# Designing a minibinder against a DUF2089 domain-containing protein

The target is a DUF2089 domain-containing protein from a Chloroflexota bacterium.

Target sequence: MHPLPSQCPICGGEVVVTQINCRDCNTTIDGQFSSRTFSQLTPKQMDFVETFVRLEGKITHMEKELGYSYPTIRKLLHDVIRALGYEPGGDDTSELSEKERQKILTDLDEGAISYEDAMKLLKDEEK

Starting binder sequence: SLSMKKIIEIIKQSLADMVEDIKKEFPDDKEAKKLIKEAEKIIKSGKKDKKEGKKGIELMKKMIDYLMDAGMFGNVLIYAELLQRLLKRLS

Here is the predicted structure of the unmutated complex.
């Protein structure tokens, strides 16, 4: 059985379910029912969401239970947010790659730039 | 090749930044207020020795953990990466 698409595969429009059938009693109900946003998640993504909710969004607990690093958990959560049809918070997203961040931190370690200048570059803030 | 004095200054500056982030996002949280009080003690200290640096590092870790547990908040990745480098310098 395929998951219900949340968007029309042809035009991207909203999917509305107009008929449901109970598999136990064979009752058919006609109407207008919204598609559930979670139906588009892969089983692995659904497991991640269930873990995230069970641990109350506490990343340190997720690191311990899943064995993933914070960057990996952050990426997995962002992937889920996009799969649900949203964009992750823009203010939380750095445009810097890992290599670029490490270069800035190395410059700070070597005394080539100040803490303030390093943080301006790392935080992806204007100025 | 930063001096111990400069490493301690970086620790205190990072604590100050995290205090501002926590105040902005969680101004009324009881655990947040406790962490801020601890941070302000270290920030205001004139001590610049390795022992003071280790106290600052332990508090940075607590504040980073707090921010991680509060969700995908702000610049937590930056603070975590900086902490790793400061730990190497104080080891």
């Amino acid at each position: 059985m395929h998951p219900l698409p949340s968007q029309c595969p042809i035009c991207g429009g909203e999917v509305v379910v107009t008929q449901i059938n109970c598999r136990d009693c064979n009752t058919t109900i006609d109407g207008q029912f919204s598609s559930r946003t979670f139906s588009q998640l892969t089983p692995k993504q659904m497991d991640f969401v269930e873990t995230f909710v069970r641990l109350e969004g506490k990343i340190t607990h997720m690191e311990k239970e899943l064995g993933y690093s914070y960057p990996t958990i952050r990426k997995l959560l962002h992937d889920v947010i996009r799969a649900l049809g949203y964009e992750p918070g823009g203010d939380d997203t750095s445009e810097l790659s890992e290599k670029e961040r490490q270069k800035i931190l190395t410059d700070l370690d070597e005394g080539a730039i100040s803490y303030e200048d390093a943080m301006k570059l790392l935080k992806d803030e204007e100025k | 090749s930063l001096s111990m004095k400069k490493i301690i200054e970086i620790i205190k500056q990072s604590l100050a930044d995290m205090v501002e982030d926590i105040k902005k996002e969680f101004p009324d949280d009881k655990e947040a207020k406790k962490l801020i009080k601890e941070a302000e003690k270290i920030i205001k200290s004139g001590k610049k020795d390795k022992k003071e640096g280790k106290k600052g590092i332990e508090l940075m870790k607590k504040m980073i953990d707090y921010l991680m547990d509060a969700g995908m908040f702000g610049n937590v990745l930056i603070y975590a990466e900086l902490l790793q480098r400061l730990l190497k310098r104080l080891s």

Every structure and every change in binding described here comes from computation, not measurement.

## 1. D69→Q, F73→H and E81→Q

Binder D69 hydrogen-bonds to the target backbone at I59 and T60, and to the T60 side chain. Binder F73, in a loop, grazes target D92, while binder E81 forms a salt bridge with target R101.

Incorporating these substitutions is predicted to reduce affinity. The mutant has no reliable pose, so the cause is uncertain, though disturbing two polar anchors is a plausible one. The starting design remains the parent sequence, the best so far and the basis of the next mutant.

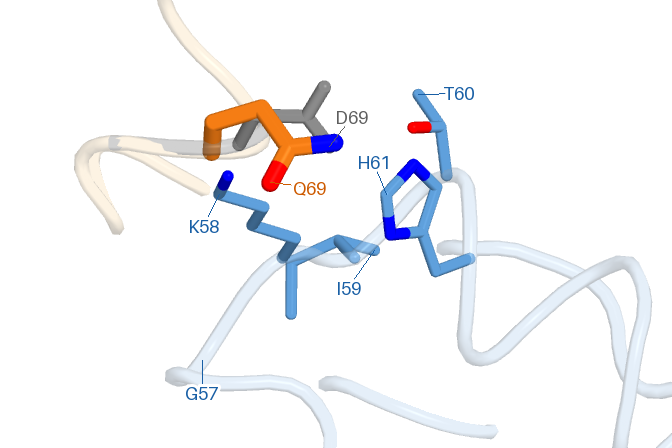
D69→Q overlaid on the parent pose, with the old side chain gray, the new one orange and target residues G57 to H61 blue. Here and below, any dashes link polar atoms that lie close in one sampled model; the description keeps to bonds found in a majority of the models.

## 2. I78→V and R85→Q

Both positions lie on binder helix 4. I78 rests against target M119, L122 and K123. R85 hydrogen-bonds to target Q102 and T106 and pairs with D109.

With this pair, binding drops sharply, per the model, and no dependable complex emerges. Both side chains get shorter and a positive charge disappears, so packing and charge pairing may suffer together.

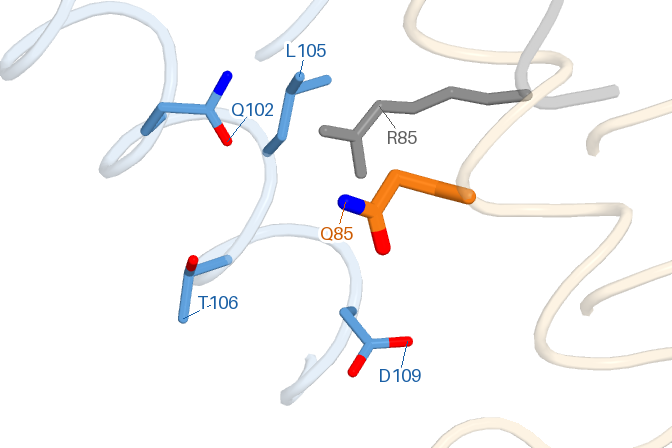
R85→Q beside target Q102, L105, T106 and D109.

## 3. D17→E and I78→V

Valine again replaces I78, now alongside a change in helix 1, where binder D17 hydrogen-bonds to target Y115 and forms a salt bridge with K123.

When both are applied, binding is expected to weaken greatly. The mutant cannot be placed with confidence. Two large losses now share V78, which may underfill a nonpolar patch, but neither isolates it.

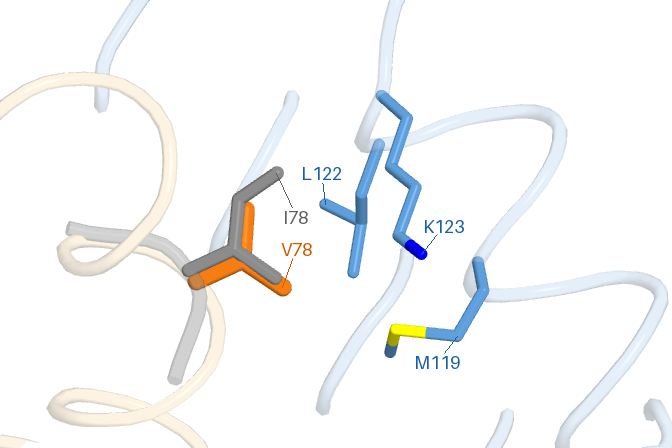
I78→V overlaid on the parent pose near target M119, L122 and K123.

## 4. Q13→P and M68→F

Binder Q13, in helix 1, leans on target Y115. Binder M68, in helix 3, fits against target I59, T60 and Y70.

These substitutions yield a binder predicted to grip far less firmly than the parent sequence, and its position is unresolved. Proline lacks the backbone NH that a helix uses for hydrogen bonding, and a rigid phenyl ring may not fit where flexible methionine does. Either could be responsible.

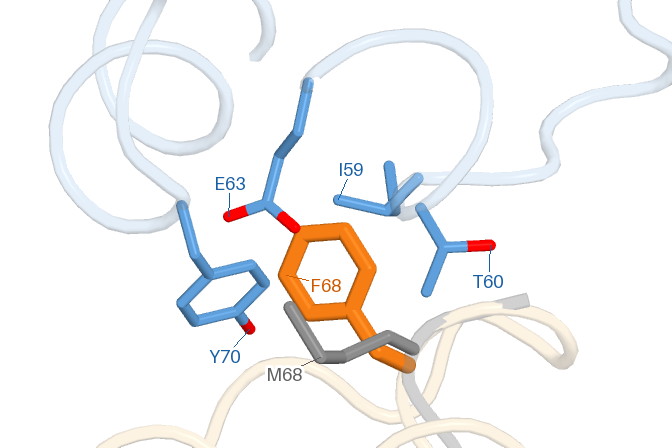
M68→F overlaid on the parent pose among target I59, T60, E63 and Y70.

## 5. L77→N and R89→E

On binder helix 4, L77 contacts target Y70, P71 and R101, and R89 hydrogen-bonds to the backbone of target D109.

As far as predicted binding goes, this pair is highly detrimental. No trustworthy pose shows why, but asparagine puts a polar amide at a packing site, and glutamate could repel the acidic D109.

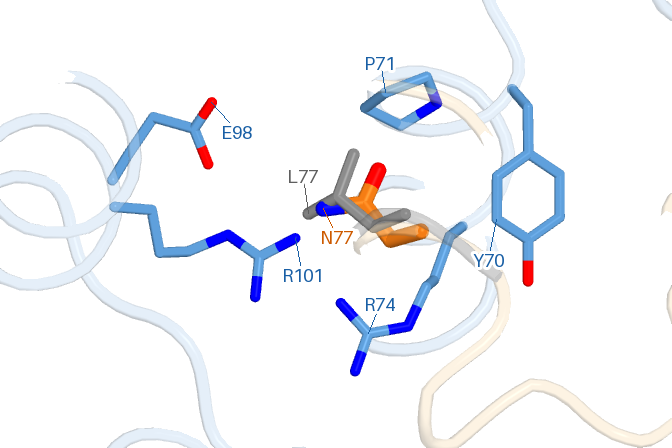
L77→N with target Y70, P71, R74, E98 and R101.

## 6. D69→Y, G71→L and N75→G

Binder D69 holds the target backbone at I59 and T60. In the binder loop that follows, G71 has no steady partner and N75 touches target K123.

Incorporating all three is predicted to lower affinity, with no well-defined complex. Tyrosine is probably too large to reproduce aspartate's hydrogen bonds, and moving a glycine may alter how the loop turns.

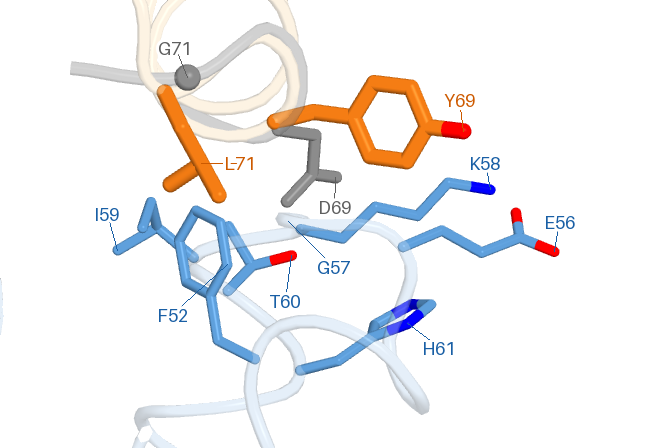
D69→Y and G71→L overlaid on the parent pose near target F52 and E56 to H61.

## 7. D17→E and V76→L

Binder D17 engages target Y115 and K123, while binder V76, on helix 4, lies against target Y70.

In this mutant, modelled binding drops and the pose is uncertain. Each substitution keeps the chemistry but adds a carbon, suggesting that at least one site is sensitive to size.

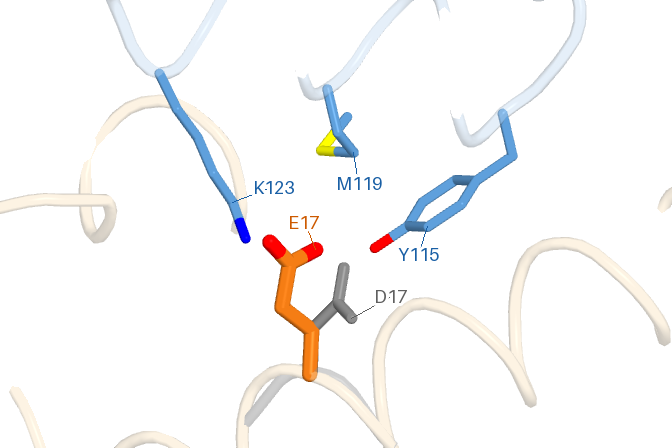
D17→E overlaid on the parent pose beside target Y115, M119 and K123.

## 8. D17→Q and D69→E

Both binder aspartates make hydrogen bonds, D17 to target Y115 and D69 to target I59 and T60.

When the two are replaced, the computed interaction weakens greatly, leaving no convincing pose. Glutamine cannot keep the salt bridge to target K123, and glutamate, despite retaining the charge, may be too long for position 69.

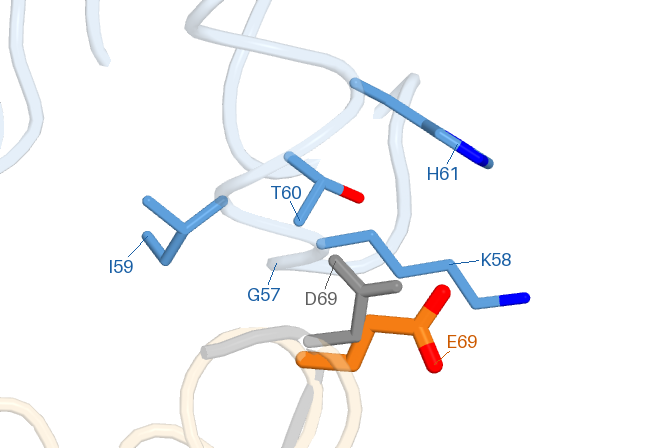
D69→E overlaid on the parent pose beside target G57 to H61.

## 9. K44→A and A80→M

Neither binder K44, in helix 2, nor A80, in helix 4, makes steady contact with the target.

The pair yields a binder predicted to grip more firmly, and it becomes the parent sequence. M80 reaches target Y70, which binder L77 stops touching, while A44 still has no partner. Methionine packs well on aromatic rings and is the likelier contributor, although it is not tested alone.

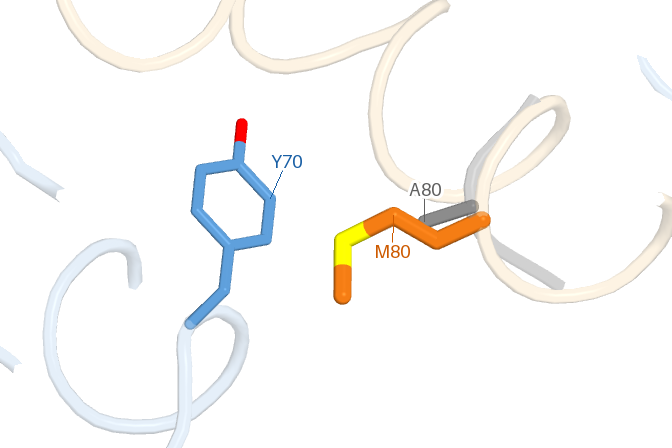
A80→M beside target Y70.

## 10. K6→Q, S14→A and M68→K

On binder helix 1, K6 has no lasting target contact and S14 touches target Y115. Binder M68 lies against target I59, T60 and Y70.

For predicted binding, this set is beneficial, and all three are carried forward. K68 keeps methionine's packing partners and adds a salt bridge to target E63. A14 stays on Y115, Q6 remains unengaged, and binder F73 gains a backbone hydrogen bond to target R74. Lysine's nonpolar stem and charged tip seem well matched to this site, though alanine may also help by stabilizing its helix.

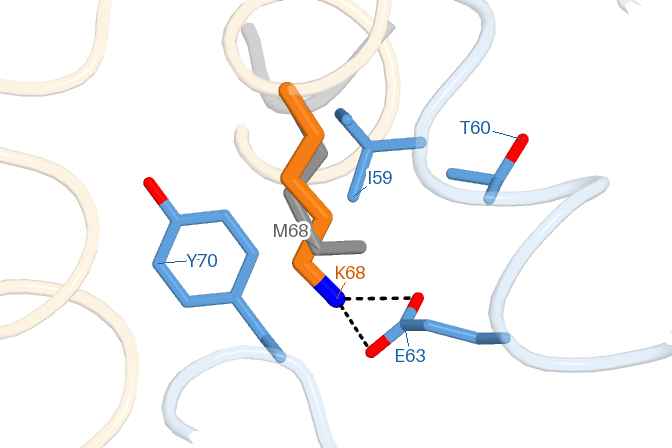
M68→K among target I59, T60, E63 and Y70.

## 11. Q13→V and E81→H

Binder Q13 contacts target Y115. Binder E81 pairs with target R101, although it also sits near the like-charged E98.

Incorporating these substitutions is predicted to cut affinity severely, so they are discarded. V13 still touches Y115. H81 meets target R101 and L105 and hydrogen-bonds to Q102, but the salt bridge is gone. Binder I10 also leaves Y115, and binder L77 leaves R101. The new contacts apparently cannot repay these losses.

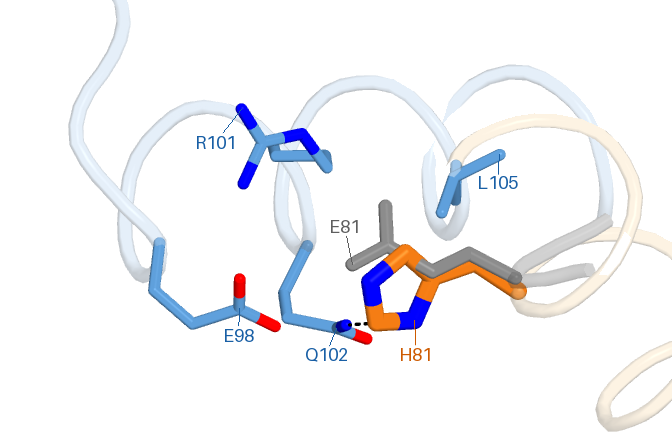
E81→H with target E98, R101, Q102 and L105.

## 12. D17→Y and G74→Y

Binder D17 hydrogen-bonds to target Y115, and the backbone of binder loop residue G74 bonds to target T93.

With two new tyrosines, binding falls steeply, per the model. Y17 lies on target M119 and K123, while Y74 reaches target E95 and the L122 backbone. The binder shifts, gaining some contacts but pulling its L2, I10 and Q13 off target D109, L108 and Y115, respectively. The bulky rings probably force a poorer seating.

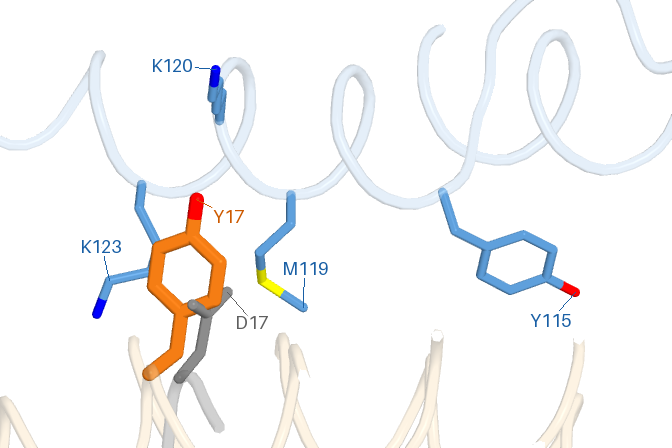
D17→Y near target Y115, M119, K120 and K123.

## 13. D69→N and I78→M

Binder D69 bonds to target I59 and T60, and binder I78 packs against target M119, L122 and K123.

When these substitutions are applied, predicted binding persists about unchanged, and the parent sequence is retained. Both new residues keep the old contacts. Asparagine matches aspartate's length, so geometry seems to matter more than charge at 69. Position 78 appears to accept another large hydrophobic side chain, whereas both mutants with the smaller valine fare badly.

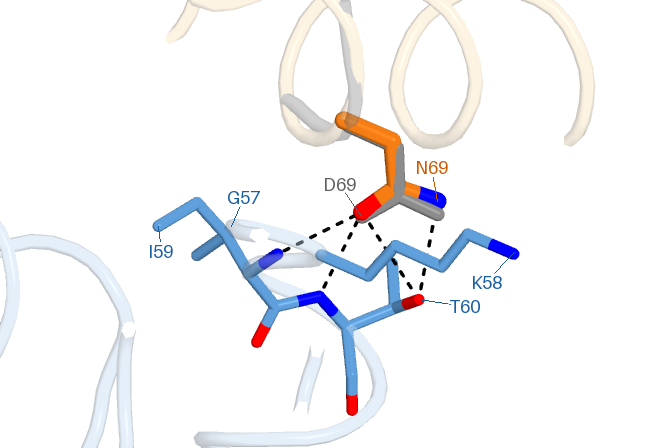
D69→N beside target G57, K58, I59 and T60.

## 14. K68→R, N75→Q and E81→L

Binder K68 and E81 form salt bridges with target E63 and R101, respectively, and binder N75 touches target K123.

The three yield a binder expected to hold far less firmly than the parent sequence. R68 keeps its bridge but loses target T60, Q75 has no steady contact, and L81 trades R101 for target L105, which binder L82 no longer touches. Every mutant replacing E81 loses ground, which suggests its salt bridge matters, though each carries other changes.

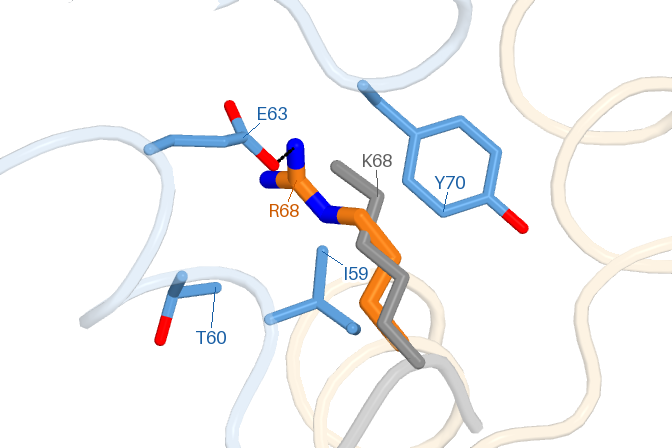
K68→R among target I59, T60, E63 and Y70.

## 15. I7→V and D21→E

Both residues belong to binder helix 1, and neither touches the target consistently.

As far as modelled binding goes, the pair is beneficial and enters the parent sequence. V7 makes no steady contact, E21 just brushes target K123, and binder F73 loses its hydrogen bond to target R74 and its contact with target L77. A longer acid might attract K123 better, but the contacts do not clearly explain the gain.

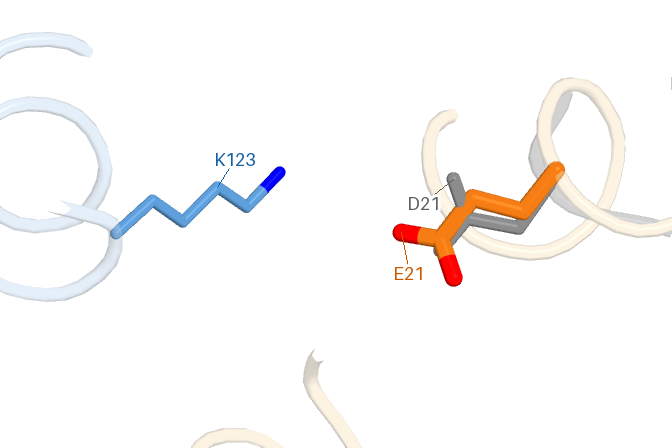
D21→E near target K123.

## 16. E25→D and L90→V

Binder E25, in helix 1, and L90, in helix 4, lack stable target contacts.

Incorporating the pair is predicted to reduce affinity, so it is dropped. The new residues do not engage the target either, and contacts offer no explanation. Aspartate and valine favor helices less than the residues they replace, so the cost may lie in the binder's own fold.

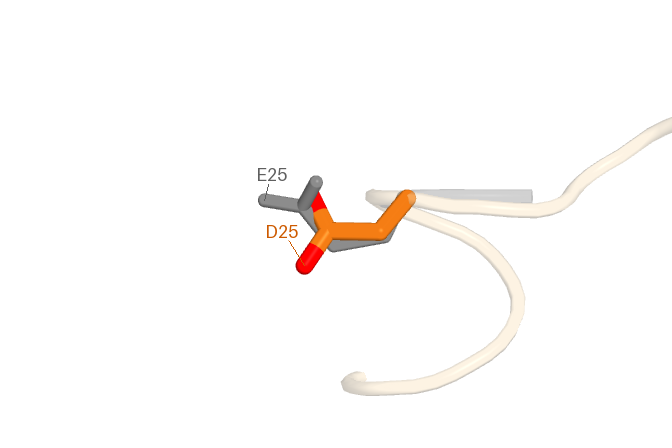
E25→D, with no target residue near enough to show.

## 17. Q13→G, K68→F and F73→R

Binder Q13 rests on target Y115, and binder K68 pairs with target E63. Binder F73 now nestles against target I59, Y70, R74 and D92.

With these substitutions, binding drops sharply, per the model, and no credible pose remains. Glycine may loosen helix 1, phenylalanine cannot form the salt bridge, and arginine could repel target R74. Their effects cannot be separated, and none is kept.

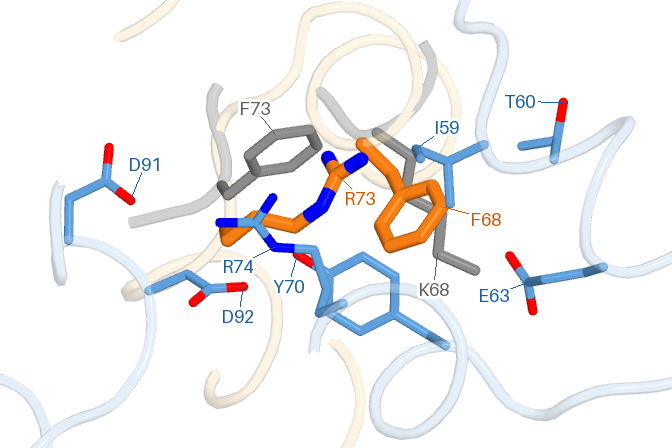
K68→F and F73→R overlaid on the parent pose near target I59, T60, E63, Y70, R74, D91 and D92.

## What this target wants from a binder

The best design is mutant 15, predicted to bind far better than the start. It carries K6→Q, I7→V, S14→A, D21→E, K44→A, M68→K and A80→M.

Final binder sequence: SLSMKQVIEIIKQALADMVEEIKKEFPDDKEAKKLIKEAEKIIASGKKDKKEGKKGIELMKKMIDYLKDAGMFGNVLIYMELLQRLLKRLS

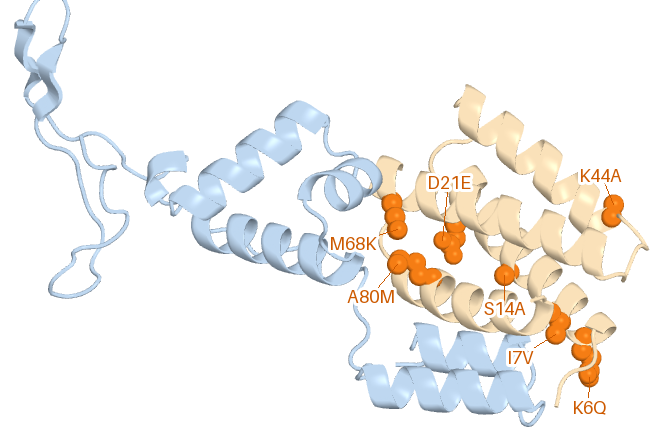
The final complex, with the target pale blue, the binder pale orange and side chains that differ from the start as orange spheres.

On binder helix 1, the predictions favor I10, Q13 and a small residue at 14 around target Y115, with a short acid at 17 linking Y115 and K123. On helix 3, they favor lysine at 68, which combines packing with a salt bridge to target E63, and aspartate or asparagine at 69 to meet the target backbone at I59 and T60. The binder's loop keeps aromatic F73 against target I59 and Y70.

On helix 4, the favored designs have hydrophobic residues at 76 and 80 against target Y70, at 77 against R101, at 82 against L105, and isoleucine or methionine at 78 against M119 and L122. Complementary polar groups border this packing: binder E81 meets target R101, binder R85 meets Q102 and T106, and binder R89 meets D109.

The predictions disfavor longer side chains at binder 17 and 69, phenylalanine at 68, valine at 78, poor helix formers at 13, and loss of the helix 4 interface charges. Because every mutant combines substitutions, these preferences remain inferences about individual positions.